# Antibody Fv variants against a YfeK family protein

A helical glutamate was the most distinctive residue of the site on the target, a YfeK family protein from Pseudomonadota. In the starting antibody Fv complex, it combined a salt bridge, hydrogen bonding and packing with CDR-H2.

Target sequence: MFNVIRISMMKRNALLFLLCTLFATPLLAKLNAHEEARIAAMLSALGEKKDLTFIRNGSSHNSEEAVSHLQLKLSKTRNRLDSAEQFIDNVASTSSVSGKPYLVRVDGKEETAQVFLHQLIAETDKTVKP

Starting Fv: VH: QVQLVQSGAEVKKPGASVKVSCKASGYTFTYYFIHWVRQAPGQGLEWMGRINSLLGATKYAPRLQDRVTMTRDTSTSTVYMELSSLRSEDTAVYYCARHPPVPIAGIPPDFYWGQGTTVTVSS VL: DVVMTQSPLSLPVTLGQPASISCKSSQSLLTFLGDNKLNWFQQRPGQSPRRLIYKGSNRDSGVPDRFSGSGSGTDFTLKISRVEAEDVGVYYCMQDKHWPWTFGQGTRLEIK

In silico complex, binder last:
Amino acid sequence: MFNVIRISMMKRNALLFLLCTLFATPLLAKLNAHEEARIAAMLSALGEKKDLTFIRNGSSHNSEEAVSHLQLKLSKTRNRLDSAEQFIDNVASTSSVSGKPYLVRVDGKEETAQVFLHQLIAETDKTVKP
Amino acid sequence: QVQLVQSGAEVKKPGASVKVSCKASGYTFTYYFIHWVRQAPGQGLEWMGRINSLLGATKYAPRLQDRVTMTRDTSTSTVYMELSSLRSEDTAVYYCARHPPVPIAGIPPDFYWGQGTTVTVSS
Amino acid sequence: DVVMTQSPLSLPVTLGQPASISCKSSQSLLTFLGDNKLNWFQQRPGQSPRRLIYKGSNRDSGVPDRFSGSGSGTDFTLKISRVEAEDVGVYYCMQDKHWPWTFGQGTRLEIK
């Protein structure tokens, strides 16, 4: 990283070129087809949970509403993600506005969305081809 | 080149069952739900249910839930709809259609339809 | 079940003139995210249905811009700015917010 930046920083009239090289690496981060499939399978399974309550900022949502919300968050963030785990940990687990963790209640048991979604994707990974 | 190709026309007697197939090609089968919609002669459209192609989970219209079964075979990218205890009012064209449960970047949120399968129930 | 009521049920139109179809839902189709879960389908004679509009106002890929959807909550409208001969068929609204999904009765569009 540092050596690449040092090599690129030598041209004064290449400020646009330098800025492109400095930021190109982070802008190349994105989900590959396999990671997209992992997220899609996980969200599809979430939508099939019959008695799931997703708790977001104190409001309760059913499984279909939860999927719709997480799809919206994915659409706004996918260009900054490398993996399904990053989506779970950095996007799907907490409110970007309030900072509060999302909660999931299934069969009277309550846990964080982070714990629930990591368990869920481990299950659906058995059905997603490498 | 998305295709949903349905099995051929069927003629059945009251009380029998019918199983209609819907073979998918040209897309990733497990990314989409398959819905079934029927249309009686000269009538409107009736949603029957859908199957999650990845997981096999189903939701059925309450009026049909006791008589309809949907299954899928991921190795052949095929969905099946079986309707039992047929009645004359089940005479209809039966359509399968794909629709994504989860929008994925670069994947259209479309409702692509098969060609339809005519099922005639007559005594 | 959510009842979807279309009007008119028969719509004769002169070529090149506008057409408008109303769809009313017995329950609100507006989600907590601000989307309307309302779709419009076209069925040409002897063909499978084709979706024209989703989420109340978004055209599907390949749908001509003479088709537009509007409305929110319980009241929705499909408009065709200039009817062409290929537009003959039956038009259905469908809601996908509430289970089971339900269609309107259909509006048969024909050329006078």
């Amino acid at each position: 990283m540092f050596n690449v930046i040092r090599i690129s920083m030598m041209k004064r009239n290449a400020l646009l070129f330098l800025l492109c090289t400095l930021f190109a690496t982070p802008l190349l981060a994105k989900l590959n087809a396999h990671e997209e499939a992992r997220i899609a399978a996980m969200l599809s399974a979430l939508g099939e949970k019959k008695d799931l309550t997703f708790i977001r900022n104190g409001s309760s949502h059913n499984s279909e509403e939860a999927v719709s919300h997480l799809q919206l968050k994915l659409s706004k963030t996918r260009n900054r993600l490398d993996s399904a785990e990053q989506f779970i940990d950095n996007v799907a687990s907490t409110s970007s506005v309030s900072g509060k963790p999302y909660l999931v209640r299934v069969d009277g048991k309550e846990e964080t969305a982070q714990v629930f979604l990591h368990q869920l994707i481990a299950e659906t990974d058995k059905t997603v081809k490498p | 080149q998305v295709q949903l190709v349905q099995s051929g026309a069927e003629v059945k007697k009251p009380g029998a069952s019918v199983k209609v197939s819907c073979k998918a090609s040209g897309y990733t089968f497990t990314y989409y739900f398959i819905h079934w919609v029927r249309q009686a002669p000269g009538q409107g459209l009736e949603w029957m249910g859908r199957i999650n192609s990845l997981l096999g989970a189903t939701k059925y219209a309450p009026r049909l839930q006791d008589r309809v079964t949907m299954t899928r075979d991921t190795s052949t990218s095929t969905v099946y709809m079986e309707l039992s205890s047929l009645r004359s009012e089940d005479t209809a064209v039966y359509y399968c259609a794909r629709h994504p449960p989860v929008p994925i970047a670069g994947i259209p949120p479309d409702f692509y339809w098969g060609q339809g399968t005519t099922v005639t129930v007559s005594s | 079940d959510v009842v979807m009521t279309q009007s008119p049920l028969s719509l004769p139109v002169t070529l090149g003139q506008p057409a408008s179809i109303s769809c009313k839902s017995s329950q609100s189709l507006l989600t907590f995210l601000g989307d309307n879960k309302l779709n419009w389908f076209q069925q040409r004679p002897g063909q499978s249905p084709r979706r024209l509009i989703y989420k109340g106002s978004n055209r599907d890929s390949g749908v001509p811009d003479r088709f537009s959807g509007s409305g929110s909550g319980t009241d929705f409208t499909l408009k065709i700015s200039r009817v062409e001969a290929e537009d003959v068929g039956v038009y259905y609204c469908m809601q996908d917010k509430h289970w089971p999904w339900t269609f309107g009765q259909g509006t048969r569009l024909e050329i006078k």

All structures, and every gain or loss in binding, came from computation and were not checked by experiment. Numbering is sequential along each chain rather than by an antibody scheme. Each trial altered the working design, the best variant up to that point.

## 1. Heavy-chain F33V

Heavy-chain Phe33 in CDR-H1 grazed target Ser44 and Glu48. With F33V, predicted binding was about the same, and the mutation was not kept. Valine made no lasting contact, while heavy-chain Leu55 gained packing against target Glu48. The ring apparently contributed little.

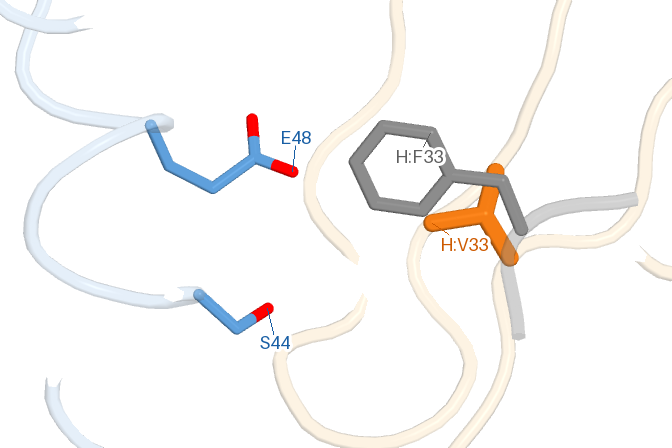
Heavy-chain F33V beside target Ser44 and Glu48, with the old side chain gray, the new one orange and target residues blue. Dashes in these pictures mark polar contacts in a single prediction; the discussion ignores those that don't recur across predictions.

## 2. Light-chain L33S

Light-chain Leu33 in CDR-L1 lay against target Ser68, His69 and Leu72. The L33S variant was predicted to bind worse and was dropped. Serine held none of these contacts, probably being too short and polar to cover this helical patch. Heavy-chain Val102 also lost target Leu43, and light-chain Trp99 lost target Glu64.

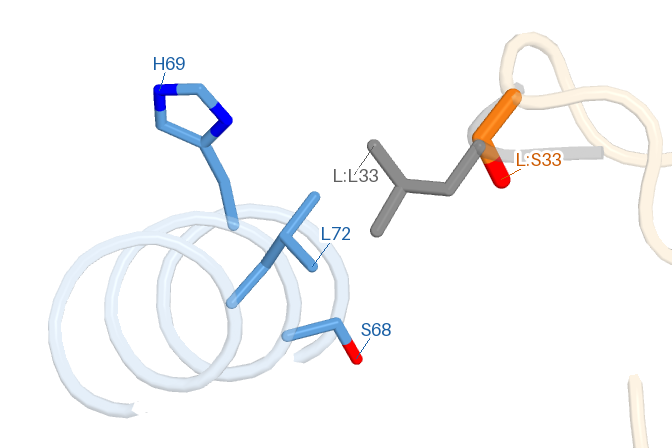
Light-chain L33S with target Ser68, His69 and Leu72.

## 3. Heavy-chain P103N

P103N replaced a CDR-H3 proline that rested on target Gln71. The variant was predicted to bind far better and became the working design. Asn103 kept the packing and added a backbone hydrogen bond to Gln71, although light-chain Trp99 lost target Glu64. Proline restricts the backbone and lacks an amide hydrogen, so its removal may have let the loop settle more favorably.

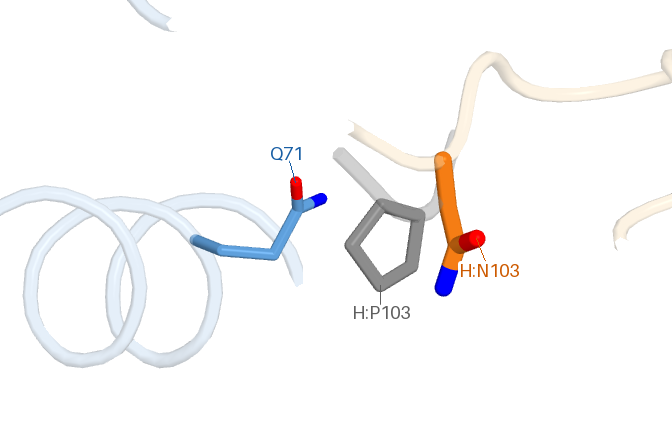
Heavy-chain P103N with target Gln71.

## 4. Heavy-chain N52Y

Heavy-chain Asn52 in CDR-H2 formed hydrogen bonds with target Ser44 and Glu48. N52Y made predicted binding far worse and was discarded. The variant could not be placed reliably on the target, leaving its contacts unknown. A bulky ring plausibly did not fit where the small amide had met the helix.

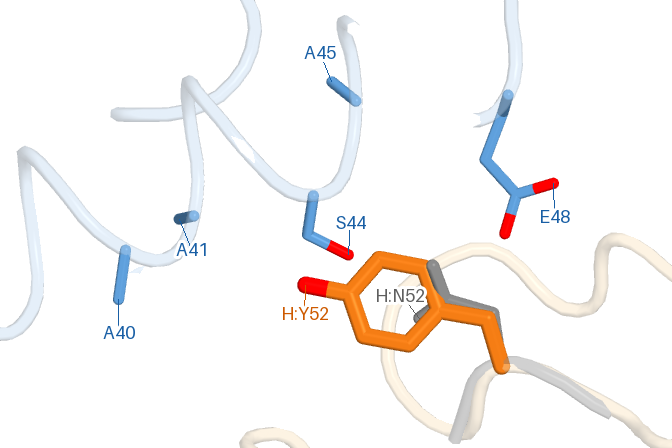
Heavy-chain N52Y, superimposed on the earlier design's pose, with target Ala40, Ala41, Ser44, Ala45 and Glu48.

## 5. Heavy-chain Y31R

Heavy-chain Tyr31 in CDR-H1 covered target Ala37. The Y31R variant was predicted to bind worse, so tyrosine stayed. Arginine only brushed Ala37, and heavy-chain Val102 lost its contact with target Ala40. A flexible, charged side chain probably covered alanine's methyl group less well than a ring.

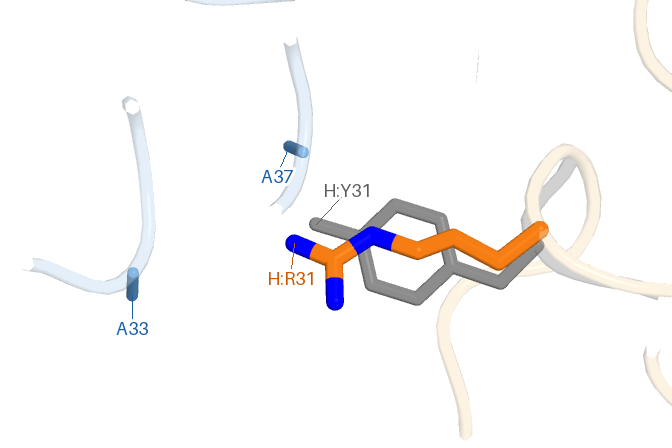
Heavy-chain Y31R with target Ala33 and Ala37.

## 6. Heavy-chain A57I, N103T and A105F

In the working design, heavy-chain Ala57 in CDR-H2 touched target Glu48, while Asn103 and Ala105 in CDR-H3 met target Gln71 and Glu36, respectively. Together, the mutations worsened predicted binding and were set aside. Ile57 still touched Glu48, Thr103 kept the backbone bond to Gln71 without the packing, and Phe105 reached target Arg78 as well as Glu36. Heavy-chain Val102 lost target Ala40. Added bulk may have displaced the loop, but no single mutation could be blamed.

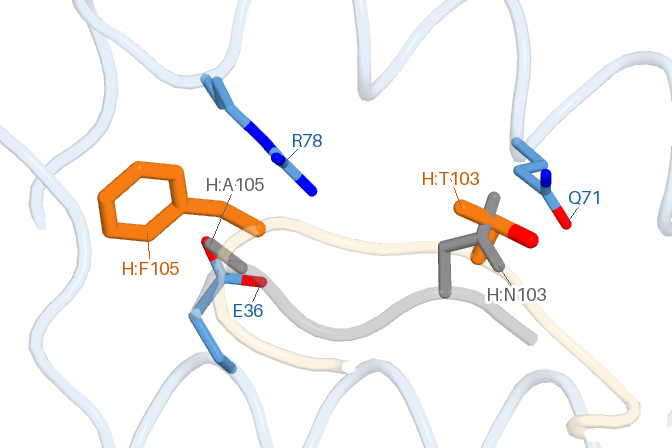
Heavy-chain A105F and N103T with target Glu36, Gln71 and Arg78.

## 7. Heavy-chain V102Q

Heavy-chain Val102 in CDR-H3 sat among target Ala40, Leu43 and Gln71. V102Q was predicted to bind worse and was not retained. Glutamine moved onto target Val67. Heavy-chain Asn103 lost its backbone bond to Gln71, and heavy-chain Ile104 and Leu54 lost target Ala40 and Thr127, respectively, although light-chain Trp99 regained target Glu64. The longer side chain seemingly unsettled this version of the loop.

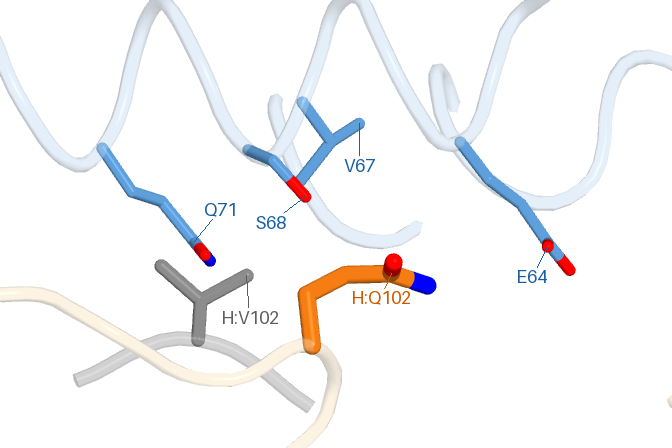
Heavy-chain V102Q, with the old binder superimposed on the new pose, beside target Glu64, Val67, Ser68 and Gln71.

## 8. Heavy-chain V102L

V102L put a larger hydrophobic residue in place of the same valine, against target Ala40, Leu43 and Gln71. Predicted binding was worse, and valine remained. Leucine preserved those contacts, and only the packing of heavy-chain Leu54 against target Thr127 disappeared. The contacts explained little, though crowding was possible.

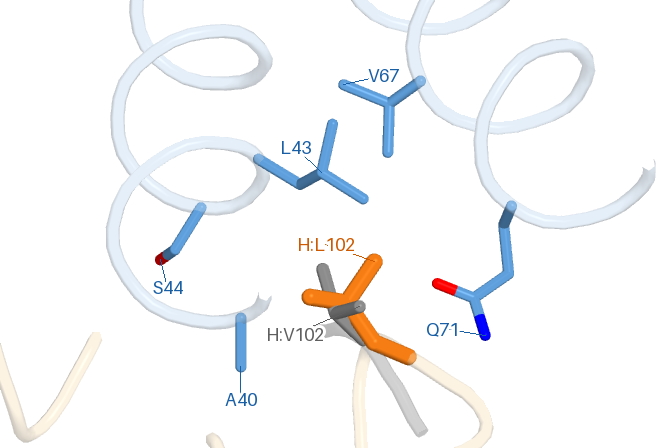
Heavy-chain V102L with target Ala40, Leu43, Ser44, Val67 and Gln71.

## 9. Heavy-chain V102Y with light-chain F32W and L33P

Heavy-chain Val102 was changed alongside light-chain Phe32, which touched target His61, Glu65 and His69, and light-chain Leu33, which touched target Ser68 and His69. The combination was predicted to bind far worse and was dropped. Tyr102 lay against target Gly47, Val67 and Gln71, while heavy-chain Asn103 lost its backbone bond and heavy-chain Ile104 left target Ala40. Trp32 added target Arg56, but Pro33 merely grazed target Leu72. Both CDR-H3 displacement and lost leucine packing may have contributed.

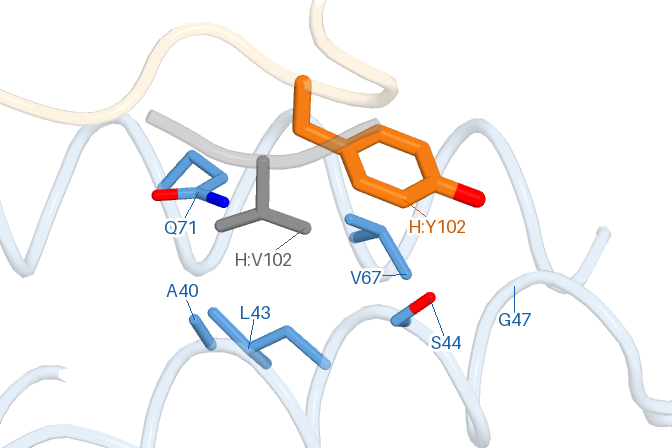
Heavy-chain V102Y with target Ala40, Leu43, Ser44, Gly47, Val67 and Gln71.

## 10. Heavy-chain P109L

Heavy-chain Pro109 in CDR-H3 had no persistent contact with the target. The P109L variant was predicted to bind better and was carried forward. Leucine made none either, so contacts did not explain the gain. An indirect effect on loop shape was one possibility.

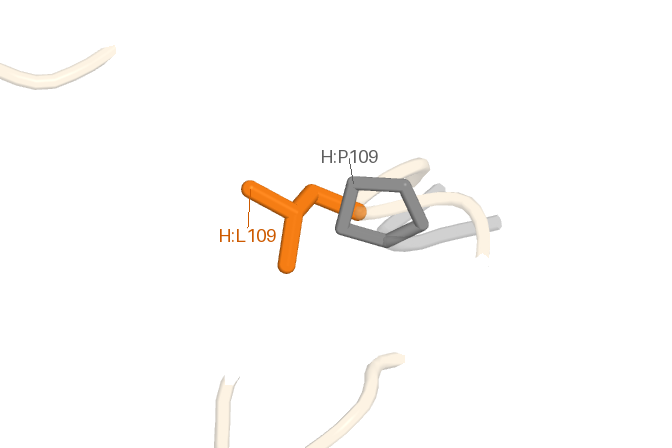
Heavy-chain P109L, with no target residue near enough to draw.

## 11. Heavy-chain F33Y and P101Q with light-chain K37L

Heavy-chain Phe33 lightly touched target Ser44 and Glu48, heavy-chain Pro101 in CDR-H3 grazed Ser44, and light-chain Lys37 in CDR-L1 had no stable contact. The mutations left predicted binding essentially unchanged and were not kept. Gln101 packed against and hydrogen-bonded to Ser44, Tyr33 brushed Glu48, and Leu37 remained unengaged. Heavy-chain Asn52 gained packing with Glu48, while heavy-chain Asn103 lost packing with target Gln71. Gains and losses may have cancelled.

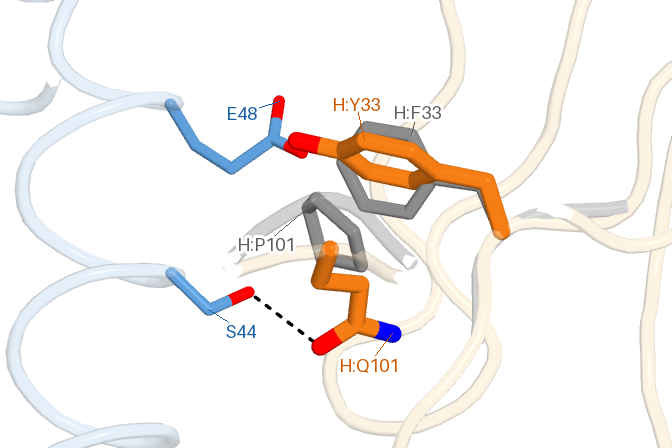
Heavy-chain P101Q and F33Y with target Ser44 and Glu48.

## 12. Heavy-chain P101Q and I107V with light-chain D96S

Heavy-chain Pro101, which grazed target Ser44, was replaced along with heavy-chain Ile107 in CDR-H3 and light-chain Asp96 in CDR-L3, neither of which engaged the target steadily. This variant was predicted to bind better and became the working design. Gln101 again packed and hydrogen-bonded at Ser44, heavy-chain Asn52 gained packing with target Glu48, and light-chain Trp99 recovered its hydrogen bond and packing with target Glu64. An amide suits a serine hydroxyl, but P101Q had brought no net gain in trial 11, so credit belonged to the set.

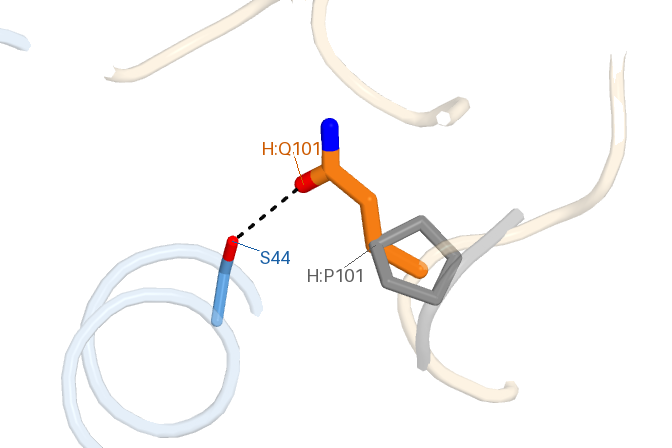
Heavy-chain P101Q with target Ser44.

## 13. Heavy-chain V102Q

V102Q was repeated in the altered loop, where heavy-chain Val102 touched target Ala40 and Leu43. The variant was predicted to bind about equally well, and valine was retained. Glutamine kept both contacts and added target Gln71. The contrast with trial 7 suggested that tolerance here depended on the surrounding sequence.

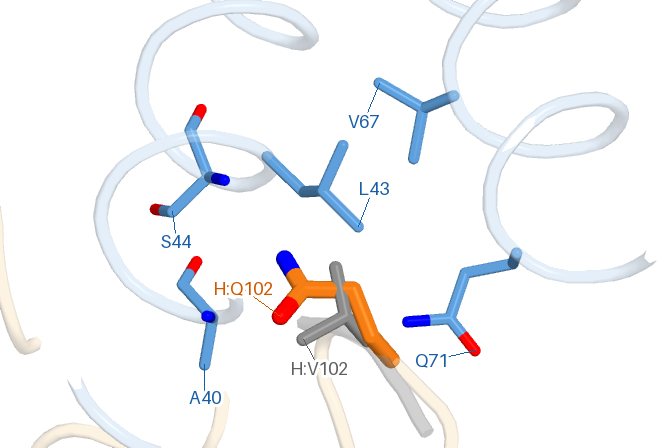
Heavy-chain V102Q with target Ala40, Leu43, Ser44, Val67 and Gln71.

## 14. Heavy-chain V102T

V102T exchanged the valine against target Ala40 and Leu43 for a polar residue of similar shape. Predicted binding hardly changed, and the working design stood. Threonine leaned on target Gln71 instead, and the backbone bond to Gln71 passed from heavy-chain Asn103 to heavy-chain Gln101. This rearrangement may have offset the lost packing.

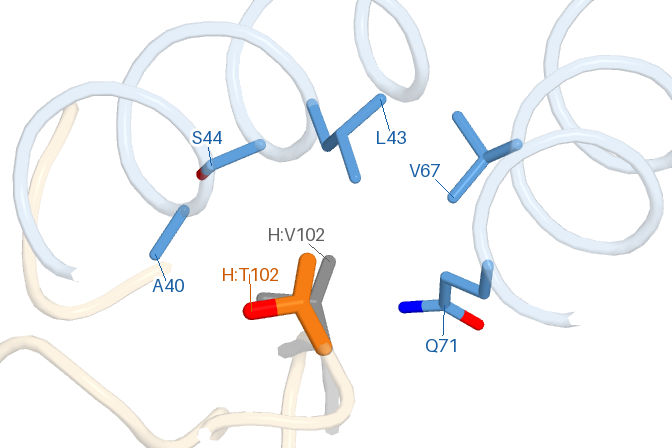
Heavy-chain V102T with target Ala40, Leu43, Ser44, Val67 and Gln71.

## 15. Heavy-chain N103T

Heavy-chain Asn103 now made backbone hydrogen bonds to target Gln71 and Arg78 and packed against Gln71. N103T gave similar predicted binding and was not adopted. Threonine only skimmed both residues, so the contacts did not account for the outcome. The gain in trial 3 may have owed more to removing proline than to any particular bond.

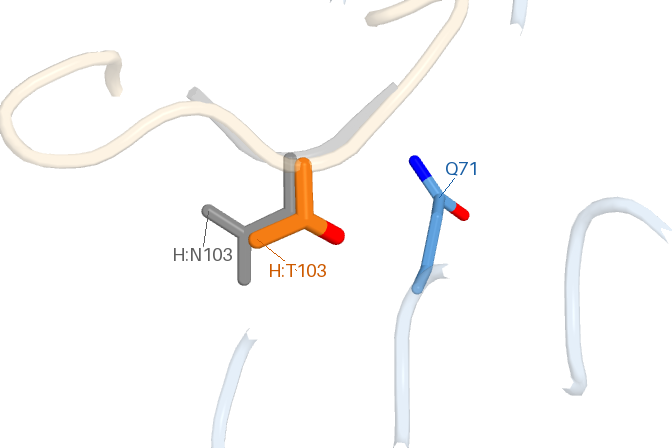
Heavy-chain N103T with target Gln71.

## The best design and what the predictions favored

The best design came from trial 12 and carried heavy-chain P101Q, P103N, I107V and P109L with light-chain D96S. It was predicted to bind far better than the start, with a confidently modelled interface.

Final Fv: VH: QVQLVQSGAEVKKPGASVKVSCKASGYTFTYYFIHWVRQAPGQGLEWMGRINSLLGATKYAPRLQDRVTMTRDTSTSTVYMELSSLRSEDTAVYYCARHPQVNIAGVPLDFYWGQGTTVTVSS VL: DVVMTQSPLSLPVTLGQPASISCKSSQSLLTFLGDNKLNWFQQRPGQSPRRLIYKGSNRDSGVPDRFSGSGSGTDFTLKISRVEAEDVGVYYCMQSKHWPWTFGQGTRLEIK

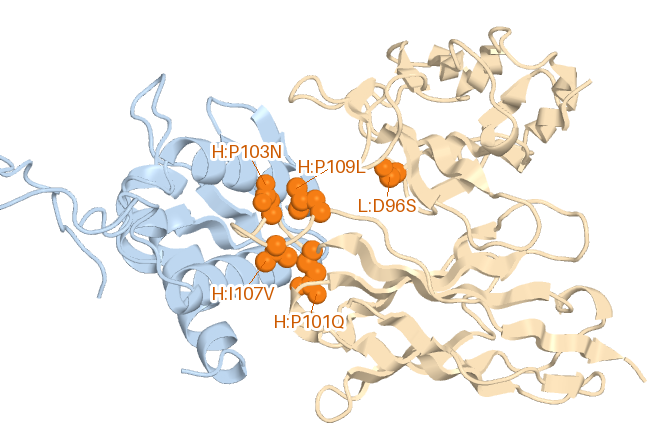
The final complex, with the target pale blue, the binder pale orange and side chains that differ from the start as orange spheres.

Along the target helix from Ala37 to Glu48, the predictions favored an aromatic ring at heavy-chain 31 and a small hydrogen-bonding residue at heavy-chain 52. Heavy-chain Arg50 paired with target Glu48, and heavy-chain Leu54 and Leu55 covered target Ala41 and Ala45, although these binder positions were never varied. Around target His69, the favored arrangement was a hydrophobic light-chain Leu33 beside light-chain Phe32.

In heavy-chain CDR-H3, the predictions favored replacing proline with asparagine at 103, where threonine later served about as well, and with leucine at 109. Glutamine at 101, facing target Ser44, was favored only as part of a set. Compact valine was the dependable choice at 102, against target Ala40 and Leu43, with polar residues tolerated in the final loop. The predictions argued against tyrosine at heavy-chain 52, arginine at heavy-chain 31, serine at light-chain 33 and larger hydrophobic side chains at heavy-chain 102.